Substitutions in a minibinder against AurF

The target was the p-aminobenzoate N-oxygenase AurF from Nocardia africana.

Target sequence: MADSTVQPHVRQLMRIHVLEEARHIGFARDALARGMARRSRWQRLPHQLLLAYFALVLYPMLINPQVYRAVGIDPRRGFAAAFTGPQYRRTMSFLSEPMLRYFDEVGMLDGAAVHTLWRLTRSLPEDL

Starting minibinder sequence: QEEKEELEDLYLNFLQYFFFFQTILKRAKKLSPPFRRHVKRVFRRFFRFFRRFFRLFRRIYRRLQ

Computed backbone of the complex, before any changes:
């Protein structure tokens, strides 16, 4: 549908941009499901392990140590307290839950080794 | 010939990480602007590192095929 409205075009562009972002996520979900269905167990495993390892490295980096430094807390102590606390688990689960539920549906979390890595990220919802 | 399979594999790998990044960024918008900015900064650094891993991983994977 062509947008012929000449409303404040900035508002319209922002709305279209938001819709495009949602379409990108939906497109990626559909493509992932088709790709996993085409892969053999052995073709899946390297990608599963790499993705889980990537998450293990990424999630701790989402703790911003400069926040602690700005308030005079030793960043290493702040990081350790955050990482081991329950709020970290809740935050990572909040950020990740829609993705992790879909990964589980398409088999991206399958396999004992792969699932253990995801458990170590402390991001898995309780029922996964 | 096998170029089609390599392109599909690379495409799927990109999309799984793209899905990961977009999900996290979308959810981070609900928390705070400084946090979302930090998440984007982290993702930008991983983008460059991720390409190198991707090439190495594909090379190994192709030899196992």
């Amino acid at each position: 549908m062509a947008d012929s409205t000449v409303q404040p075009h900035v508002r319209q562009l922002m709305r279209i941009h938001v819709l495009e972002e949602a379409r990108h996520i939906g497109f990626a979900r559909d493509a992932l499901a088709r790709g996993m269905a085409r892969r053999s167990r052995w073709q899946r495993l390297p990608h599963q392990l790499l993705l889980a390892y990537f998450a293990l490295v990424l999630y701790p980096m989402l703790i911003n140590p400069q926040v602690y430094r700005a308030v005079g807390i030793d960043p290493r102590r702040g990081f350790a307290a955050a990482f081991t606390g329950p709020q970290y688990r809740r935050t990572m689960s909040f950020l990740s839950e829609p993705m992790l539920r879909y990964f589980d549906e398409v088999g991206m979390l399958d396999g004992a080794a792969v699932h253990t890595l995801w458990r170590l990220t402390r991001s898995l919802p309780e029922d996964l | 010939q096998e170029e089609k399979e390599e392109l599909e594999d690379l495409y799927l790998n990109f999309l799984q990480y793209f899905f990961f990044f977009q999900t996290i960024l979308k959810r981070a918008k609900k928390l705070s602007p400084p946090f979302r900015r930090h998440v984007k900064r982290v993702f930008r650094r991983f983008f460059r590192f991720f390409r190198r891993f991707f090439r190495l991983f594909r090379r190994i994977y192709r030899r196992l095929q």

All structures and binding outcomes here were predicted by computation, and none came from an experiment.

In the first trial, the binder was changed from glutamine 65 to asparagine, with no net effect on predicted binding. Neither amide made steady contact with the target from the end of the chain. The starting design remained the parent sequence, the best design so far and the basis for the next trial.

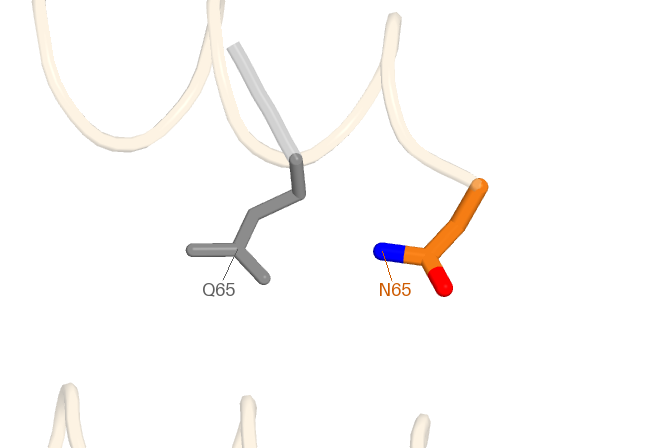
Glutamine 65 to asparagine, with the old side chain in gray and the new in orange; target residues, blue in the close-ups, were too distant to draw here. These views use one predicted model apiece and draw its polar contacts as dashes; only those that persist from model to model count as bonds in the text.

When the second trial changed leucine 15 to tyrosine in the binder's first helix, predicted affinity held. The leucine had rested against target Phe27, whereas the tyrosine lay against target Ala28 and Ala31. The ring seemingly traded one nonpolar contact for another of similar value, and it was not kept.

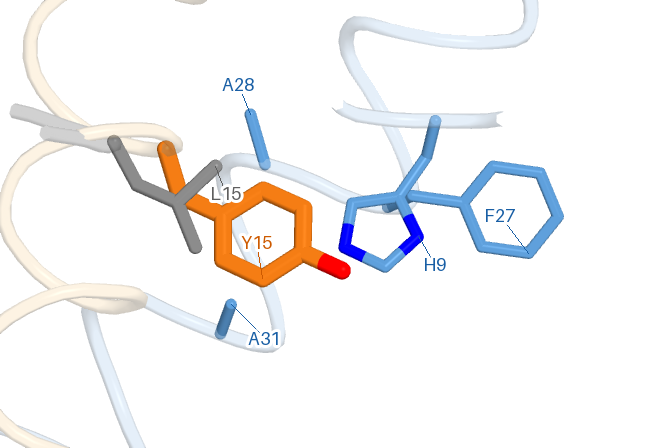
Leucine 15 to tyrosine, with target His9, Phe27, Ala28 and Ala31.

The third trial combined phenylalanine 20 to isoleucine, lysine 29 to asparagine and phenylalanine 57 to tryptophan. The prediction, in short, was no change. Binder Ile20 retained target Leu51, Phe54 and Met99 and added Phe103, but lost the ring's contacts with Ala55, Leu58, Tyr59 and Trp118. Binder Trp57 newly reached target Val10 and Met14, while position 29 stayed free of steady contact. The binder also shifted on the target, so gains may have offset losses. The parent sequence stood.

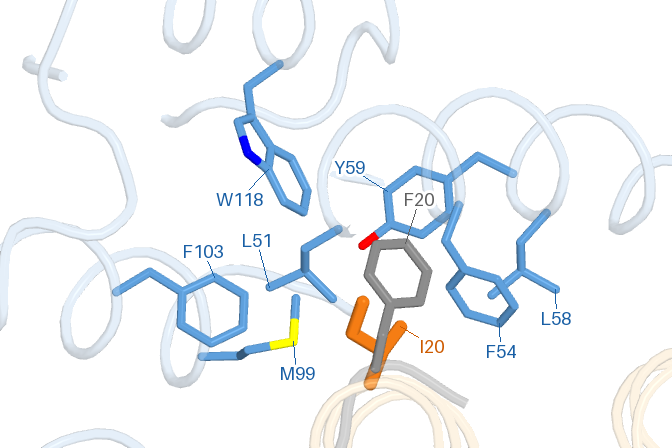
Phenylalanine 20 to isoleucine, with target residues including Leu51, Phe54, Met99 and Phe103.

Introducing asparagine 13 to glycine in the fourth trial left computed affinity about the same. The asparagine had hydrogen-bonded to target Arg39 and His47, while glycine only grazed His47. New contacts from binder Leu12 and Gln16 to that histidine may have compensated. Asparagine stayed.

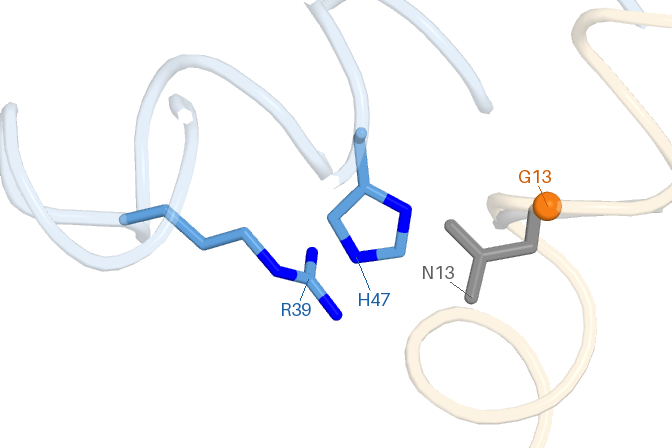
Asparagine 13 to glycine, with target Arg39 and His47.

The fifth trial changed valine 42 to isoleucine in the second helix, and no net effect on modelled binding followed. Both side chains sat against target Met61 and Leu62. Elsewhere, target Leu58 exchanged binder Phe43 for Phe21, binder Val39 left target Leu62, and the salt bridge from binder Asp9 to target Arg39 disappeared. The parent sequence was unchanged.

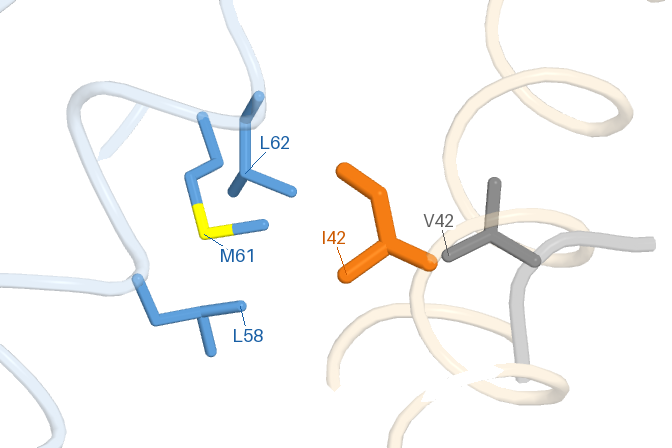
Valine 42 to isoleucine, with target Leu58, Met61 and Leu62.

When the sixth trial put tyrosine 11 to phenylalanine into the first helix, expected affinity held steady. Without its hydroxyl, the ring no longer touched target Phe27 consistently, and binder Asp9 again lost its salt bridge. Neither contact appeared essential, and the substitution was set aside.

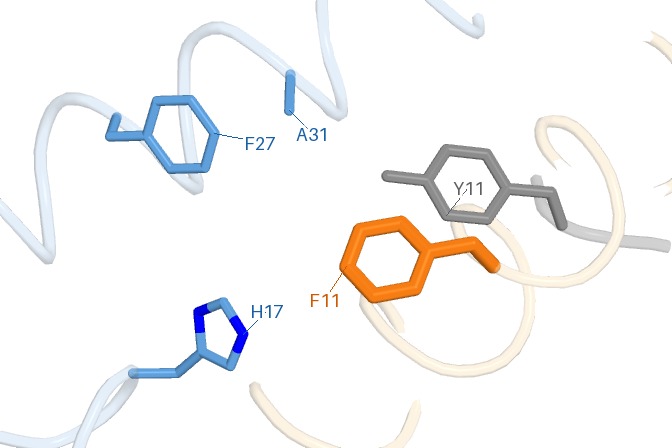
Tyrosine 11 to phenylalanine, with target His17, Phe27 and Ala31.

For the seventh trial, tyrosine 11 to phenylalanine together with phenylalanine 18 to isoleucine, the forecast was little change in binding. This time binder Phe11 kept the contact with target Phe27. Position 18 had no steady partner before or after, and binder Phe20 lost target Leu51. Neither substitution was carried forward.

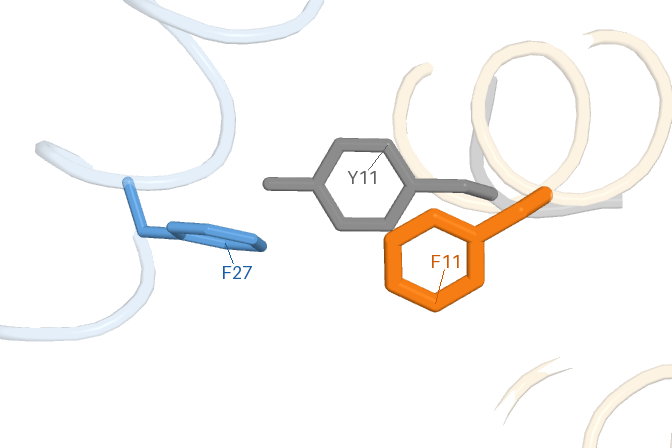
Tyrosine 11 to phenylalanine, beside target Phe27.

Introducing leucine 12 to phenylalanine in the eighth trial increased predicted affinity. From the first helix, leucine had touched target Leu32, Gly35 and Arg39, and phenylalanine kept these while extending to Met36 and His47. A glycine leaves room on the surface of a helix, and the broad ring plausibly covered the space around target Gly35 more fully in this background. Binder Leu15 also gained target Ala31 and Leu32, although some packing was lost farther along the interface. This design became the parent sequence.

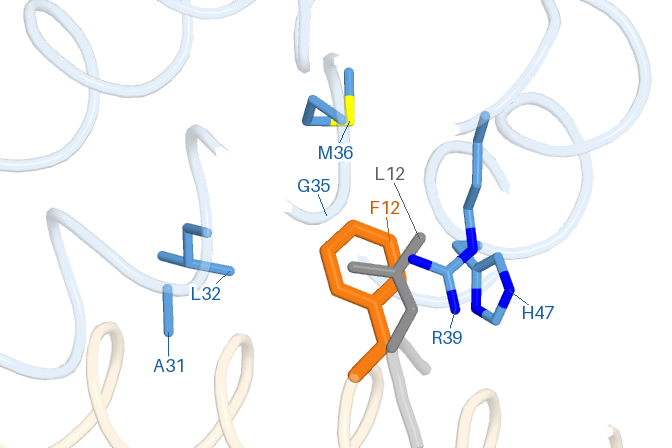
Leucine 12 to phenylalanine, with target Ala31, Leu32, Gly35, Met36, Arg39 and His47.

In the ninth trial, the binder was changed by tyrosine 17 to methionine and phenylalanine 21 to valine. What followed was an enhancement of predicted binding. Binder Tyr17 had contacted target Leu51 and Phe54, whereas Met17 contacted Leu50 and Phe54. One turn along, binder Val21 only brushed the target Phe54 that Phe21 had pressed against. Binder Asn13 gained target Leu50, and binder Gln16 gained a hydrogen bond to the backbone of target His47. Slimmer side chains may have let the helix settle better, though neither substitution was tested alone. Both entered the parent sequence.

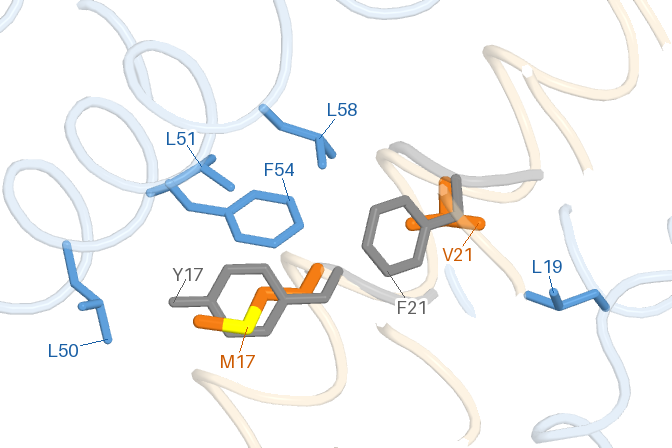
Tyrosine 17 to methionine and phenylalanine 21 to valine, with target residues including Leu50, Leu51 and Phe54.

When the tenth trial changed leucine 15 to serine, computed affinity stayed level. Leucine had by now covered target Ala28, Ala31 and Leu32, and the small polar serine merely skimmed the alanines. Together with the earlier tyrosine result, this suggested that binder position 15 was tolerant. Leucine was retained.

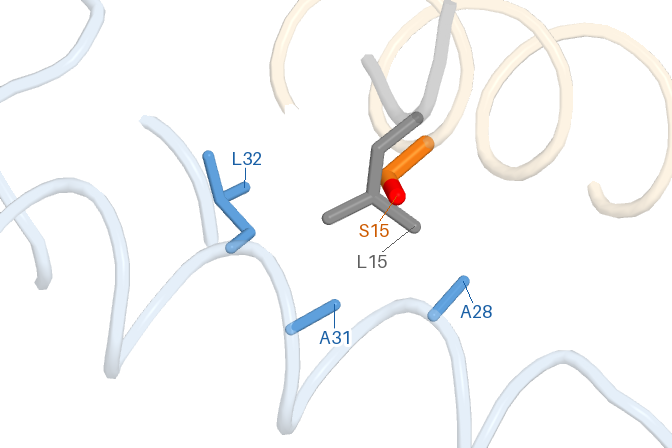
Leucine 15 to serine, with target Ala28, Ala31 and Leu32.

The eleventh trial tested histidine 38 to asparagine in the second helix, and the prediction was much the same binding. Histidine had hydrogen-bonded to the backbone of target Met61 and Leu62. Asparagine preserved the bond to target Leu62 and the contact with Asn64, so a smaller hydrogen-bond donor seemed adequate. The parent sequence kept histidine.

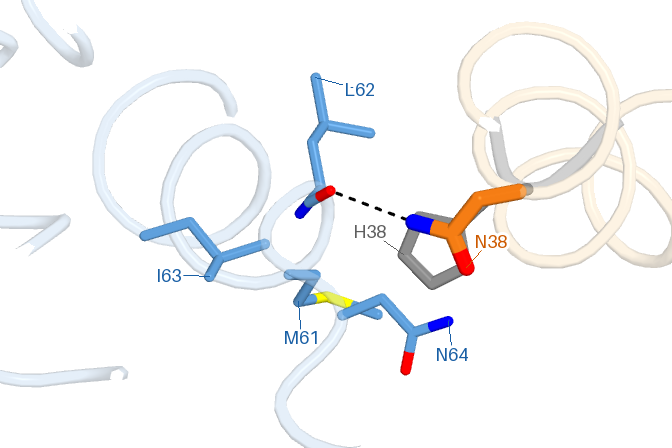
Histidine 38 to asparagine, with target Met61, Leu62, Ile63 and Asn64.

Introducing tyrosine 11 to phenylalanine into the updated parent sequence, in the twelfth trial, left modelled affinity essentially unchanged. The tyrosine now scarcely reached target Phe27, and phenylalanine found no steady partner, so there was apparently little to lose. Tyrosine remained.

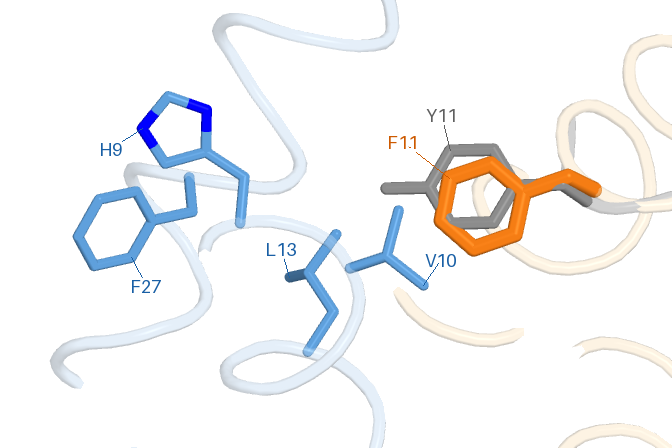
Tyrosine 11 to phenylalanine, with target His9, Val10, Leu13 and Phe27.

The thirteenth trial again changed valine 42 to isoleucine, and predicted binding was enhanced. Valine had touched target Met61 and Leu62, while isoleucine touched only Met61. Binder Val21 gained target Phe54, but binder Asp9 lost a hydrogen bond to target His47. These contacts did not explain the gain. Since the same substitution had been neutral earlier, its value may have depended on the intervening changes. Ile42 joined the parent sequence.

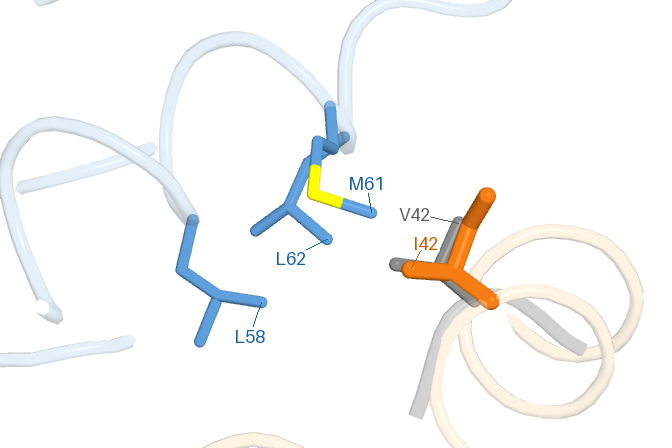
Valine 42 to isoleucine, with target Leu58, Met61 and Leu62.

When the fourteenth trial put methionine 17 to isoleucine and lysine 26 to methionine into the first helix, predicted affinity fell. Binder Ile17 kept target Phe54 but lost Leu50, while position 26 touched target Ile25 either way. In the second helix, Ile42 replaced Phe43 against target Leu62, and binder Phe46 lost target Leu58. Branched isoleucine may have lacked methionine's flexible reach, but the effects of the two substitutions could not be separated. Both were dropped.

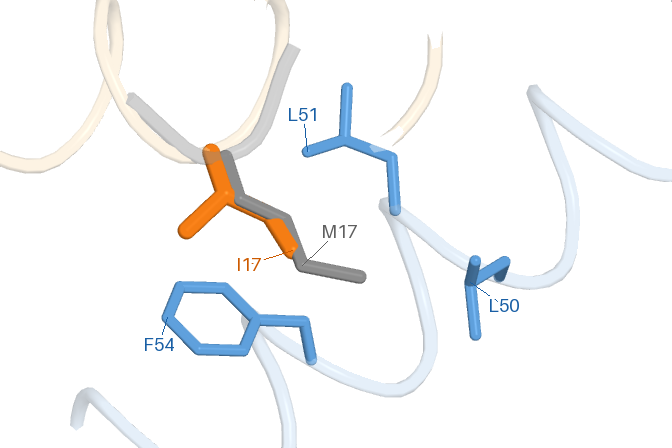
Methionine 17 to isoleucine, with target Leu50, Leu51 and Phe54.

The fifteenth trial combined glutamine 16 to alanine, threonine 23 to glycine and leucine 25 to tyrosine, all in the first helix. The forecast was better binding. Glutamine had contacted target Leu32, His47, Leu51 and Met108, and alanine retained only Leu51. Glycine loosened the contact that threonine had made with target Met99, and position 25 had no steady partner in either form. Meanwhile binder Phe12 gained target Met108, and binder Phe20 exchanged target Met99 for Ser96 and Phe103. Smaller neighbors may have helped these rings seat, though the credit belonged to the group. All three passed into the parent sequence.

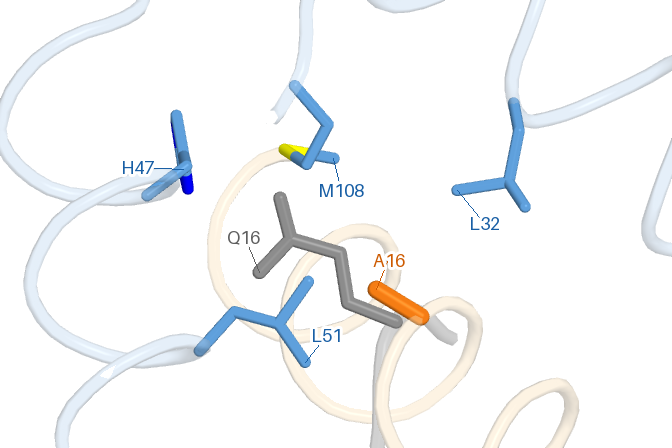
Glutamine 16 to alanine, with target Leu32, His47, Leu51 and Met108.

Introducing phenylalanine 12 to leucine and phenylalanine 20 to leucine in the sixteenth trial left expected affinity about where it was. Binder Leu12 kept target Leu32, Arg39 and His47 but gave up Gly35, Met36 and Met108. Binder Leu20 kept most of its pocket, losing target Ser96 and Tyr59, the latter picked up by binder Ile24. Leucines thus appeared sufficient in this combination, despite the earlier benefit of a ring at position 12. The parent sequence retained both phenylalanines.

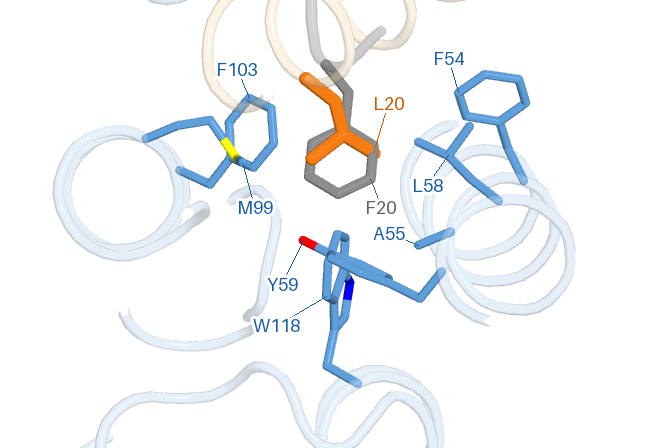
Phenylalanine 20 to leucine, with target residues including Phe54, Leu58, Tyr59, Phe103 and Trp118.

In the seventeenth trial, the binder was changed by glutamate 8 to leucine and phenylalanine 12 to isoleucine. A large impairment of predicted binding followed. Glutamate had formed a salt bridge with target Arg38, whereas the uncharged leucine made no steady contact. Binder Ile12 still touched target Leu32, Gly35, Arg39 and His47 but missed Met36 and Met108. Leucine at position 12 had just lost those same contacts without evident cost, so the missing charge pair, isoleucine's branching near the backbone, or both were likelier causes. The pair was discarded.

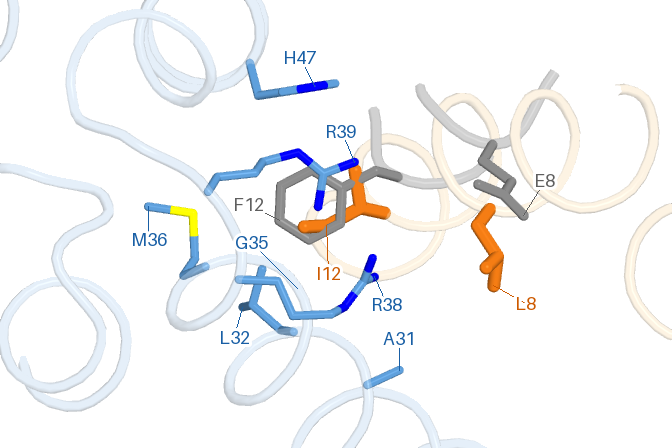
Glutamate 8 to leucine and phenylalanine 12 to isoleucine, with target residues including Leu32, Met36, Arg38 and Arg39.

When the eighteenth trial changed phenylalanine 46 to glutamine in the second helix, computed affinity dropped. The ring had lain across target Phe54, Leu58 and Met61, while glutamine made only glancing contact with Phe54. A polar amide was probably a poor cover for this hydrophobic patch, and rearranged packing along the first helix did not make up for it. Phenylalanine stayed.

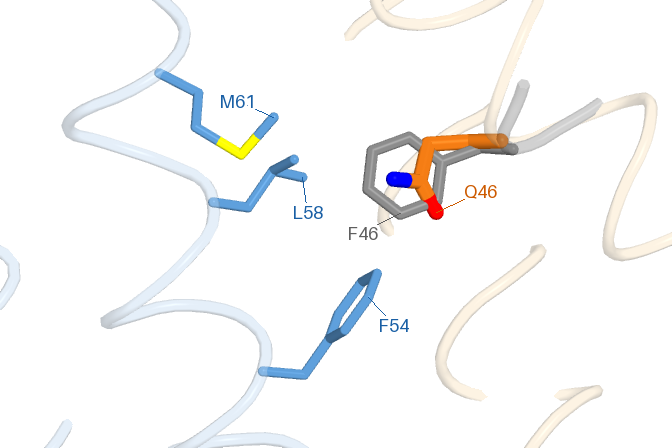
Phenylalanine 46 to glutamine, with target Phe54, Leu58 and Met61.

For the nineteenth trial, alanine 16 to valine, the prediction was worse binding. Valine kept alanine's contact with target Leu51 and added Phe103 and Met108, while binder Phe20 gained target Leu51 and Met99 and lost Ser96. The added contacts did not account for the decline. Valine favors helices less than alanine or the original glutamine, and its rigid branch may have fitted this site awkwardly. Alanine was retained.

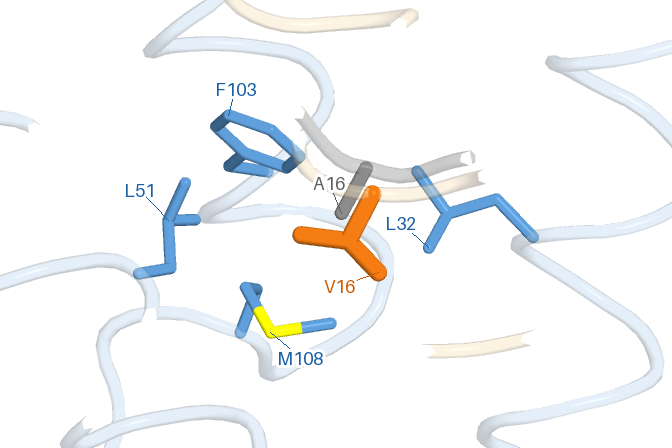
Alanine 16 to valine, with target Leu32, Leu51, Phe103 and Met108.

The best design overall was the parent sequence from the fifteenth trial. It carried leucine 12 to phenylalanine, glutamine 16 to alanine, tyrosine 17 to methionine, phenylalanine 21 to valine, threonine 23 to glycine, leucine 25 to tyrosine and valine 42 to isoleucine. It was predicted to bind far better than the starting design, and its interface was modelled with confidence.

Final sequence: QEEKEELEDLYFNFLAMFFFVQGIYKRAKKLSPPFRRHVKRIFRRFFRFFRRFFRLFRRIYRRLQ

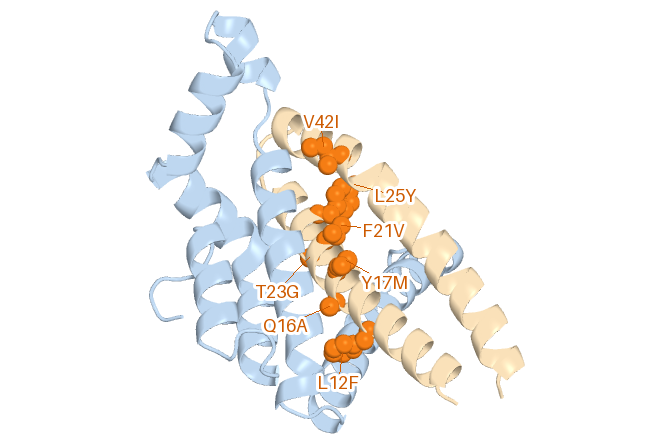
The final complex, with the target in pale blue, the binder in pale orange and side chains that differ from the start as orange spheres.

Taken together, the predictions favored a mostly hydrophobic binder face with large side chains set among smaller ones. Binder Phe12 covered the surface around target Gly35, binder Phe20 sat among target Phe54, Leu58, Phe103 and Trp118, and binder Phe46 lay over target Phe54, Leu58 and Met61. Leucines at positions 12 and 20 were tolerated together in the final background. Around these anchors, the predictions favored alanine at 16, flexible methionine at 17 and smaller residues at 21 and 23, with the last three supported only by combined substitutions. Isoleucine at 42, against target Met61, helped in only one of two backgrounds.

Binder Phe19 against target Met99, Tyr102 and Phe103, and binder Ile24, Arg27, Lys30, Leu31 and Phe35 around target Phe94 and Leu95, also formed the modelled interface but were never varied. At its polar edges, the favored design kept acidic Glu8 and Asp9 opposite target Arg38 and Arg39, and a hydrogen-bond donor at binder position 38. The substitutions tried at binder positions 11, 13, 15 and 65 made little difference. The predictions disfavored polar glutamine at 46, valine at 16, isoleucine at 17 paired with methionine at 26 and, most strongly, leucine at 8 paired with isoleucine at 12.